# Designing a nanobody against an Anaerovibrio slackiae nucleotidyltransferase domain

The starting design is a nanobody that sits with both its binding loops (CDRs) and part of its framework against a nucleotidyltransferase domain-containing protein from Anaerovibrio slackiae. All structures and binding effects here are computed, and only experiments could confirm them.

Target sequence: MPDYRSIMDKYIYKLQEIYGSKMKAVILYGSYARGDYTAESDIDIMLLVDMPDKEISKLFAKTSDMTYDFNFDNHIDISLIVKDINQFYKWVMVHPFYQNVQKEGVVLYGAA

Starting nanobody: EVQLVESGGGLVQAGGSLRLSCVASGITISLNNMAWYRQPPGNERDWVATILKELTLYADSVKGRFTVSRDNAKNTLYLQMNSLEPEDTATYYCWDISNNIWGQGTLVTVSS

A model of the two together, with the target as the first chain:
């Protein structure tokens, strides 16, 4: 994990360029959060934003294009999910995947 | 036995303040991911705020008015509620996300 922190900071900066002040949290989950990743593992990232799903959808192509280029340039496999923070916390108490993100997740970025 | 017990609810005039407490027994919550939810009469539980280690996140409806904090020495989570509105009327629940344990709730009634 320490070897990837500087790369993750750069990726977070790229996300901030897209989402600005709406960006509320970046959470690492999956094998990288648990510490049991391999060379073949994706880096699983959830971005929580303060915007409705319709607005997130408008930014999907831009976010996907940036992530693809970033993965290519840095020889890594980031897998990003962007969710409305209000919907995430509305459903986390019944959604097994969201529960797992909350239980195992490592906060990489948080807005004050 | 493991319990979360909320207290501090009551009747308050619009514009007033209350501080809710969530006291844990049988577990230590000092490093746990914790949340506050509320259930308005006749409605589903709504997200209020979440604390992830040092990061606090708030629903839009309470941002700027509510503050989450914890006192590790007292094993207690707090919700400071200022500028209360009638729409804040609800039963407020404390949730230990890390252990998936809910409190029994404390009623807050805000009169106009």
């Amino acid at each position: 994990m320490p070897d990837y922190r500087s790369i993750m900071d750069k990726y977070i900066y790229k996300l901030q360029e897209i989402y600005g002040s709406k960006m509320k949290a970046v959470i690492l989950y999956g094998s990288y959060a648990r510490g049991d990743y391999t060379a073949e593992s994706d880096i699983d990232i959830m971005l929580l934003v303060d915007m409705p799903d319709k607005e997130i959808s408008k930014l999907f192509a831009k976010t996907s294009d940036m992530t693809y280029d970033f993965n290519f340039d840095n020889h890594i496999d980031i897998s990003l999910i962007v969710k409305d923070i209000n919907q995430f916390y509305k459903w986390v108490m019944v959604h097994p995947f969201y529960q797992n993100v909350q239980k195992e997740g490592v906060v990489l970025y948080g807005a004050a | 036995e493991v319990q979360l017990v909320e207290s501090g609810g009551g009747l308050v005039q619009a514009g007033g303040s209350l501080r809710l407490s969530c006291v844990a027994s049988g577990i230590t919550i000092s490093l746990n991911n914790m949340a506050w939810y509320r259930q308005p009469p006749g409605n589903e539980r709504d997200w209020v705020a979440t604390i992830l280690k040092e990061l606090t996140l708030y629903a839009d409806s309470v941002k700027g008015r509510f503050t989450v904090s914890r006192d590790n020495a007292k094993n207690t989570l707090y919700l400071q509620m200022n500028s209360l509105e009638p729409e804040d009327t609800a039963t407020y629940y404390c949730w230990d996300i890390s252990n998936n344990i809910w409190g029994q709730g404390t009623l807050v009634t805000v009169s106009s």

Residues are numbered sequentially along each chain, without an antibody numbering scheme. The binder's Tyr37, Trp47, Thr50 and Leu57 gather around target Tyr89, while its Trp95 and Trp102 lie against target Met93. Binder Leu52 and Leu55 reach Val107 and Gly110 near the target's C-terminus, and binder Asn33 and Ile97 meet target Gln102. This is the first working design, and each variant is made from, and compared with, the working design of the moment.

1. What happens when L52G removes the CDR2 side chain that rests on target Val107? The swap is predicted to weaken binding greatly, and the nanobody can no longer be placed reliably. Glycine leaves nothing to cover the valine and also loosens the backbone, either of which could explain the loss.

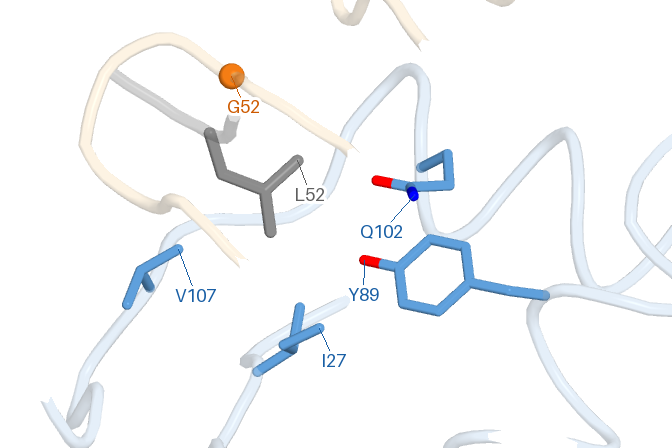
L52G is shown near target Ile27, Tyr89, Gln102 and Val107, with the old side chain gray, the new residue orange and the target's residues blue. In every panel, a dashed line is a polar contact in that particular model; the discussion ignores those that don't recur across predictions.

2. Can threonine, in L52T, take over the same leucine's contact with target Val107? The modelled interaction gets much weaker, with no dependable binding arrangement. Threonine is shorter and more polar than leucine, so it probably covers this nonpolar spot poorly. Leu52 stays.

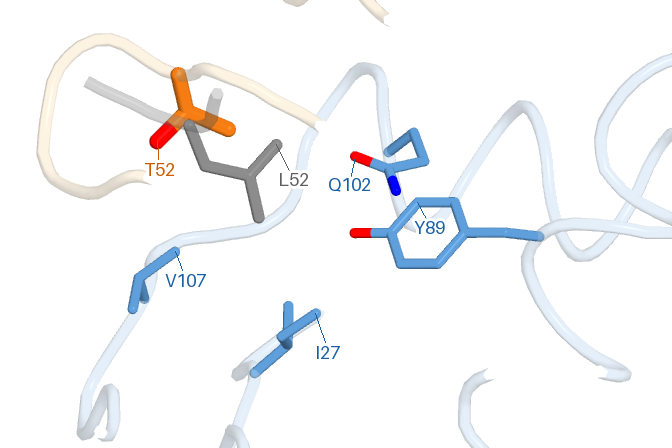
L52T is shown with target Ile27, Tyr89, Gln102 and Val107.

3. Binder Leu57, also in CDR2, lies against target Ile85 and Tyr89, so what does its isomer do in L57I? It is predicted to weaken binding, and the nanobody's placement becomes uncertain. Isoleucine is just as large and oily but branches closer to the backbone, which suggests that shape matters here. The working design keeps leucine.

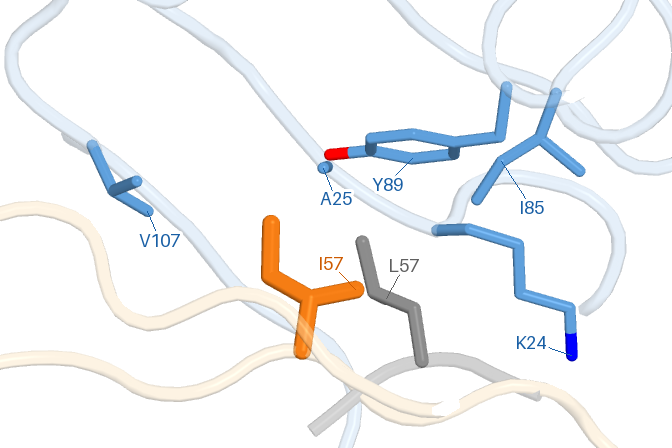
L57I appears among target Lys24, Ala25, Ile85, Tyr89 and Val107.

4. Does it matter if A59S adds a hydroxyl to binder Ala59, which only grazes target Asn86? Predicted binding stays about the same, and the swap is not kept. Serine finds no lasting partner on the target, probably because it sits at the rim, where water can satisfy its hydroxyl.

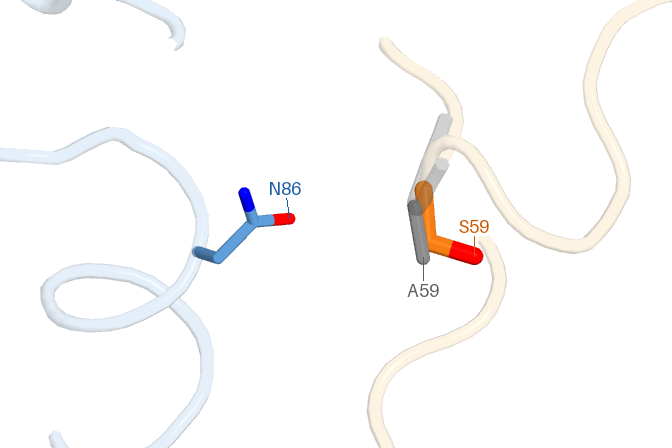
A59S is shown beside target Asn86.

5. How does L52R/L55R fare, with arginines replacing the binder leucines that touch target Val107 and Gly110? The modelled interaction becomes far weaker, and no convincing complex emerges. Burying charged groups against a largely nonpolar surface is a likely cost, though the share of each swap cannot be separated. Both leucines remain.

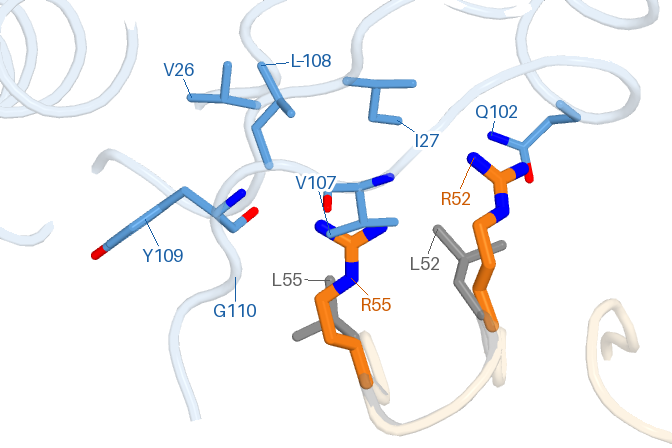
L52R/L55R is laid onto the working design's pose, near target residues including Ile27, Gln102, Val107 and Gly110.

6. What if L52M offers target Val107 a flexible methionine in place of the binder's leucine? Binding is predicted to be essentially unchanged. Methionine keeps the Val107 contact, which, alongside the glycine and threonine results, suggests that this position needs a nonpolar side chain with enough reach. With nothing gained, Leu52 is retained.

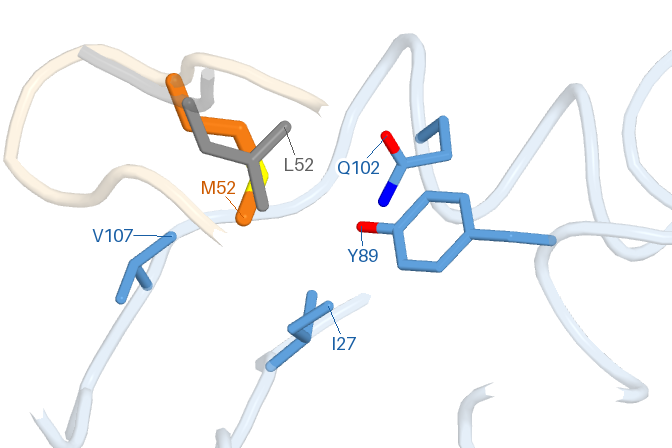
L52M is drawn with target Ile27, Tyr89, Gln102 and Val107.

7. Binder Leu55 rests on target Gly110, so what follows when L55I moves its branch point? The modelled interaction holds about level, and the working design stands. Isoleucine touches target Val107 as well as Gly110. An added contact need not bring a predicted gain, and this site seems less particular about shape than position 57.

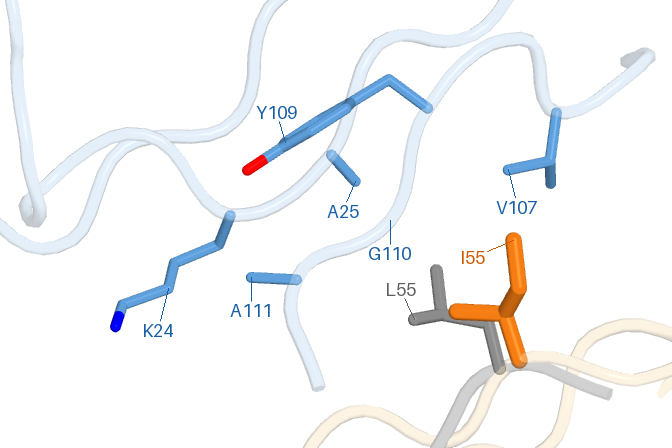
L55I is shown near target residues including Val107, Tyr109, Gly110 and Ala111.

8. What comes of T56N, at a CDR2 threonine that has no regular contact with the target? There is no appreciable change in predicted binding. Asparagine does not engage the target either, so this looks like an exchange of small polar groups outside the interface. It is not carried forward.

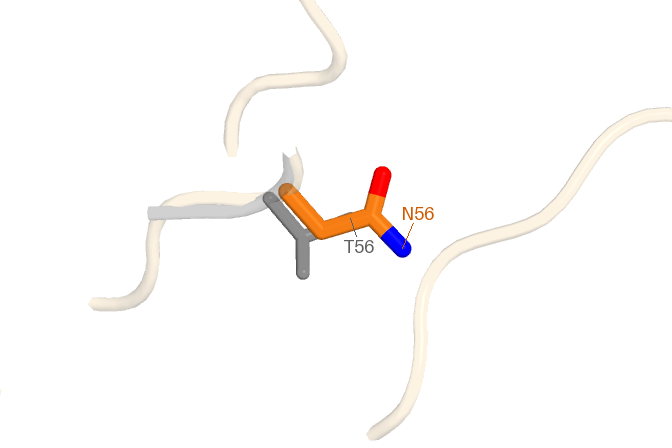
T56N is shown with no target residue close enough to be drawn.

9. Can the smaller valine of L57V fill the binder leucine's place against target Ile85 and Tyr89? This variant is predicted to weaken binding sharply and gives no trustworthy pose, so Leu57 stays. Valine branches early like isoleucine and is also a carbon smaller. Its larger penalty fits a site that needs both leucine's shape and its reach.

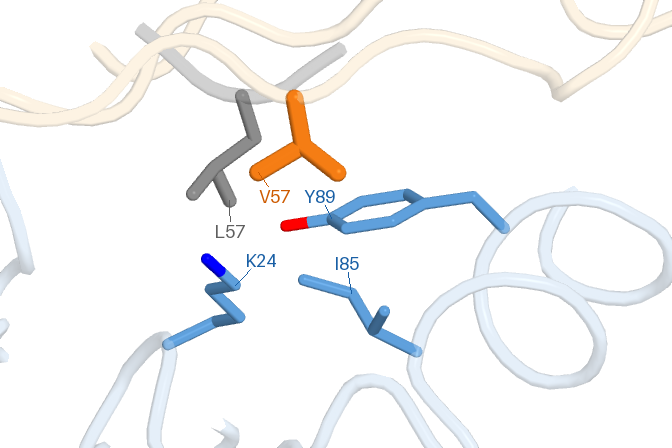
L57V appears with target Lys24, Ile85 and Tyr89.

10. Binder Thr50 in CDR2 touches target Tyr89, so what happens when T50W sets a large aromatic ring there? The modelled interaction gets much weaker, leaving the nanobody's position unresolved. Aromatic rings can stack well, but several binder side chains already surround this tyrosine, and tryptophan probably lacks room. The swap is dropped.

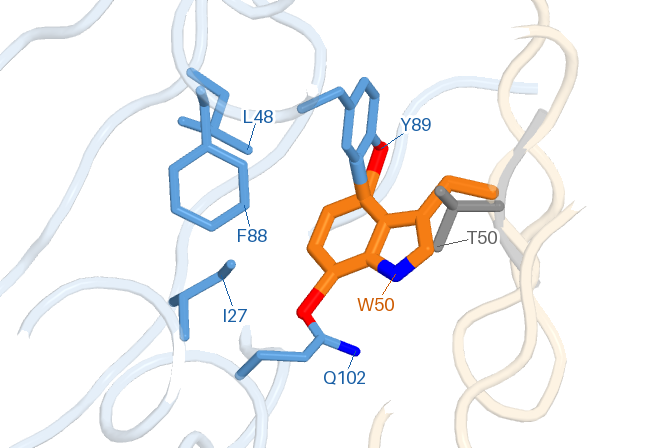
T50W is shown among target Ile27, Leu48, Phe88, Tyr89 and Gln102.

11. What does L55V do by shortening the binder side chain that lies on target Gly110? Predicted binding hardly moves, and Leu55 is kept. Valine still reaches Gly110. Since leucine, isoleucine and valine perform alike, modest nonpolar cover appears sufficient over this glycine, which has no side chain to fit around.

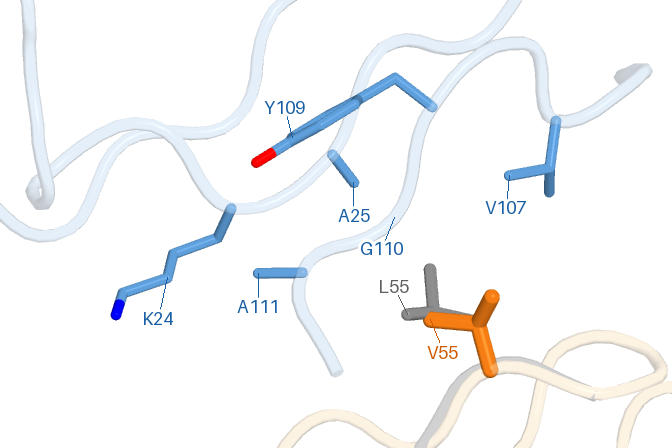
L55V is drawn near target residues including Val107, Tyr109, Gly110 and Ala111.

12. In the binder, CDR1 Asn33 hydrogen-bonds to the backbone of target Gln102, and Leu57 meets target Ile85 and Tyr89, so what is the effect of N33V/L57I? The pair is predicted to weaken binding severely, with no settled arrangement, and is discarded. L57I alone costs less, which suggests an added penalty from valine, whose side chain cannot hydrogen-bond. N33V is not tested by itself, however.

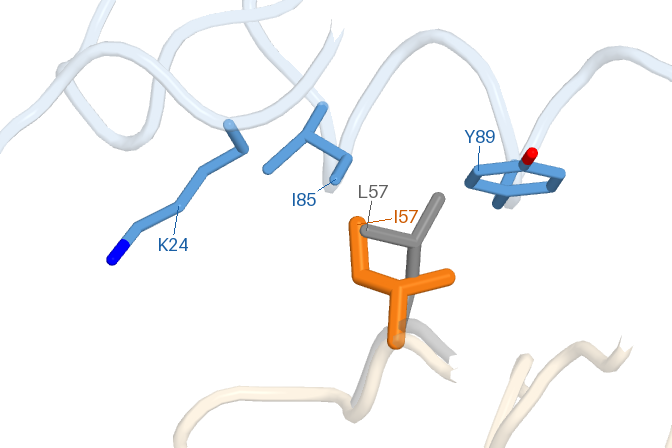
The L57I swap of N33V/L57I is laid onto the working design's pose, beside target Lys24, Ile85 and Tyr89.

13. What about L55D/I97V, which changes the binder leucine on target Gly110 and the CDR3 isoleucine on target Gln102? A far weaker modelled interaction results, and the new contacts cannot be read with confidence. Aspartate may be costly to pull out of water, and valine may fall short of Gln102, but either or both could be responsible. Neither is kept.

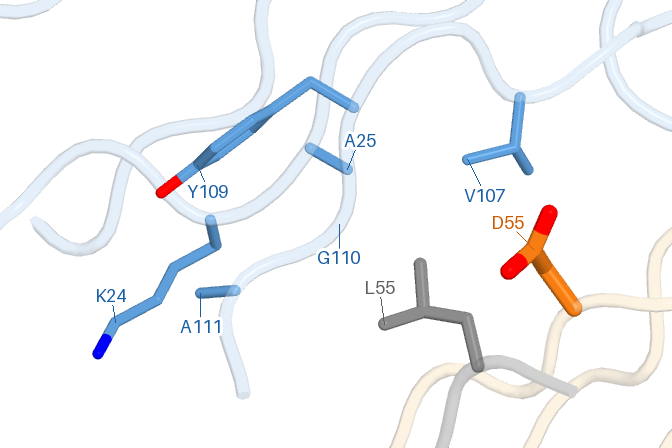
The L55D swap of L55D/I97V is shown near target residues including Lys24, Val107 and Gly110.

14. Does A59V alter anything by enlarging the binder alanine that brushes target Asn86? The modelled interaction is about as strong as before, so Ala59 remains. Valine also only skims Asn86, although binder Lys63 gains a hydrogen bond to the backbone of target Ala112. As with serine, the position seems too peripheral to matter much.

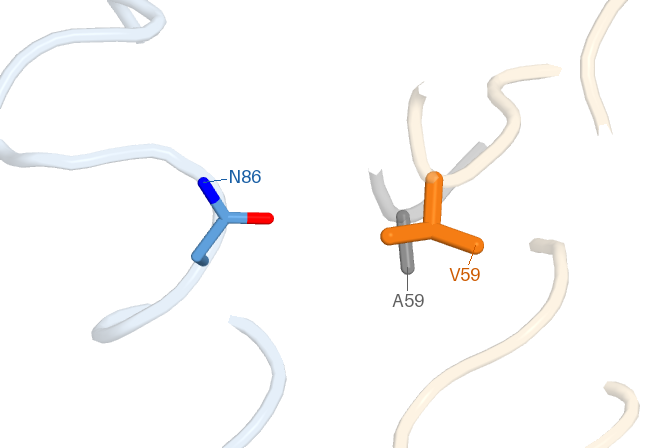
A59V is shown beside target Asn86.

15. Binder Ile97 leans on target Gln102, so what happens when I97M makes it longer and unbranched? The swap is predicted to strengthen binding greatly and enters the working design. Methionine keeps Gln102 and also reaches target Tyr89 and Val92, while binder Asn33 gains a hydrogen bond to Gln102. The flexible chain probably fills space that isoleucine leaves open between these target residues.

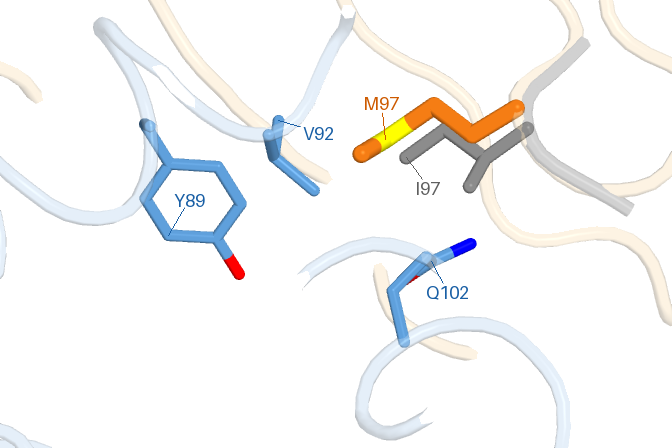
I97M is drawn with target Tyr89, Val92 and Gln102.

16. With Met97 in place, how does T50I affect the binder position that touches target Tyr89? The modelled interaction gets stronger, and Ile50 is carried forward. It still lies on Tyr89, and probably suits the ring by being fully nonpolar without tryptophan's bulk. Elsewhere, binder Asp46 meets target Lys90 in a salt bridge, and binder Trp47 hydrogen-bonds to target Asn86. Binder Leu57 and Met97 lose touch with target Ile85 and Val92, respectively, so a small shift in seating may also contribute.

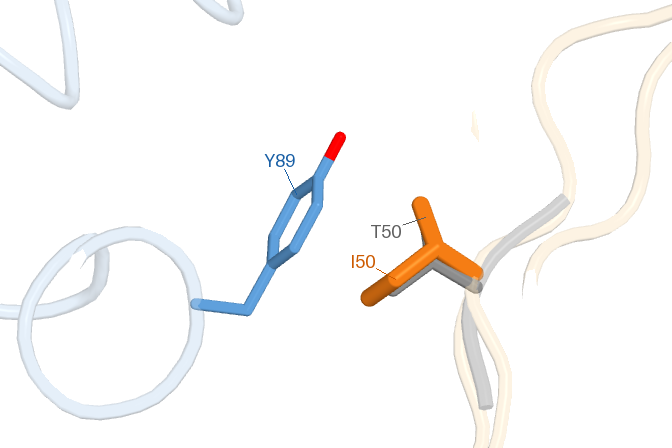
T50I is shown against target Tyr89.

17. What does L52W do by putting a broad ring where the binder's leucine touches target Val107? Predicted binding remains much the same, so the working design is unchanged. Tryptophan spreads across target Ile27, Gln102, Gly105 and Val107. Binder Leu55, Leu57 and Met97 pick up target Val107, Ile85 and Val92, respectively, but the salt bridge from binder Asp46 to target Lys90 disappears. The gains and costs may simply cancel.

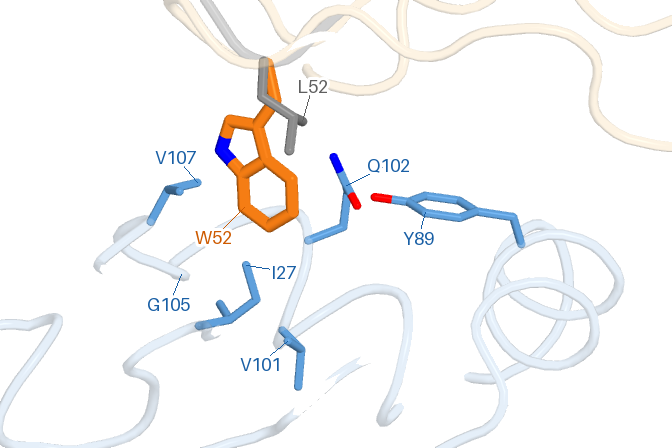
L52W appears with target Ile27, Tyr89, Val101, Gln102, Gly105 and Val107.

18. What happens in L52W/K53G, which again replaces the leucine on target Val107 and also removes a neighbouring binder lysine that has no stable target contact? Together the swaps are predicted to strengthen binding, and both are adopted. Trp52 covers the same target residues as it does alone, binder Leu55 and Leu57 again pick up target Val107 and Ile85, and Gly53 makes no lasting contact. Glycine therefore makes the difference when tryptophan is present, though its own contacts do not explain why. It may let the loop accommodate the ring with less strain, but K53G is not tested alone.

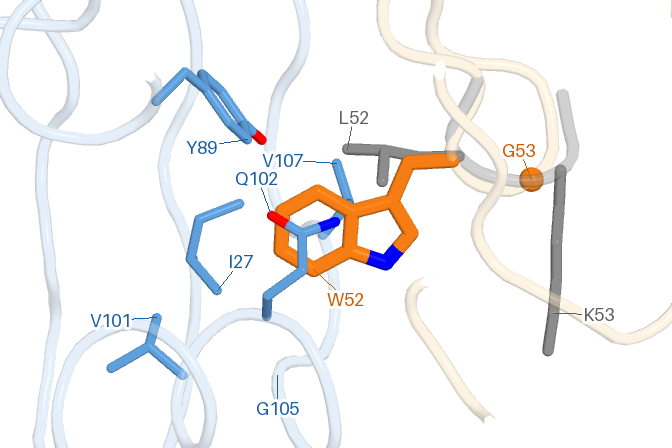
L52W/K53G is shown with target Ile27, Tyr89, Val101, Gln102, Gly105 and Val107.

The best design overall carries T50I/L52W/K53G/I97M. It is predicted to bind much more strongly than the starting nanobody, and its interface is modelled with confidence.

Final nanobody: EVQLVESGGGLVQAGGSLRLSCVASGITISLNNMAWYRQPPGNERDWVAIIWGELTLYADSVKGRFTVSRDNAKNTLYLQMNSLEPEDTATYYCWDMSNNIWGQGTLVTVSS

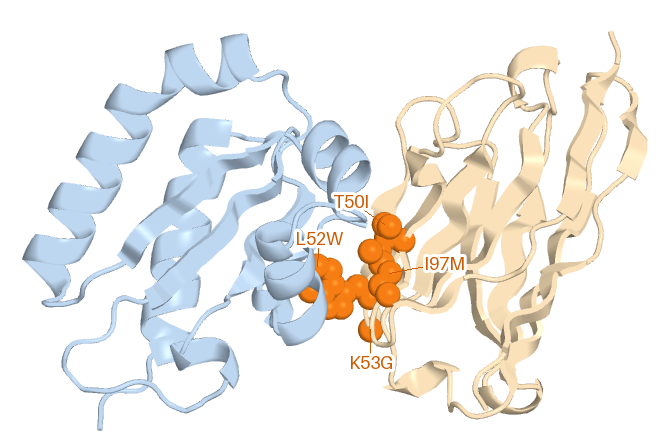
The whole final complex is shown with the target pale blue, the binder pale orange and the side chains that differ from the start as orange spheres.

The predictions favor a binder that lays well-fitted nonpolar side chains around target Tyr89 and across to Gln102 and Val107. The largest gain comes from a long, flexible methionine at binder position 97, spanning target Tyr89, Val92 and Gln102. Position 50 does best with a compact nonpolar isoleucine on Tyr89, and position 57 with leucine on Ile85 and Tyr89. Position 52 needs a sizeable hydrophobic group over Val107: leucine, methionine and tryptophan all serve, and tryptophan paired with Gly53 does best. Position 55 accepts leucine, isoleucine or valine, while the swaps tried at 56 and 59 make little difference.

In the final model, binder Asn33 and Tyr37 hydrogen-bond to the target backbone at Gln102 and Tyr89, respectively. Binder Trp47 covers target Ile85, Asn86 and Tyr89, and binder Trp95 and Trp102 rest on target Met93. These look worth preserving, although none is changed on its own. The salt bridge to target Lys90 is not among the final model's contacts and seems a less dependable feature.

The predictions disfavor glycine or threonine at binder position 52, side chains that branch next to the backbone at 57, and tryptophan's bulk at 50. They also caution against charge at 52 and 55 and against losing Asn33, though that evidence comes only from paired swaps.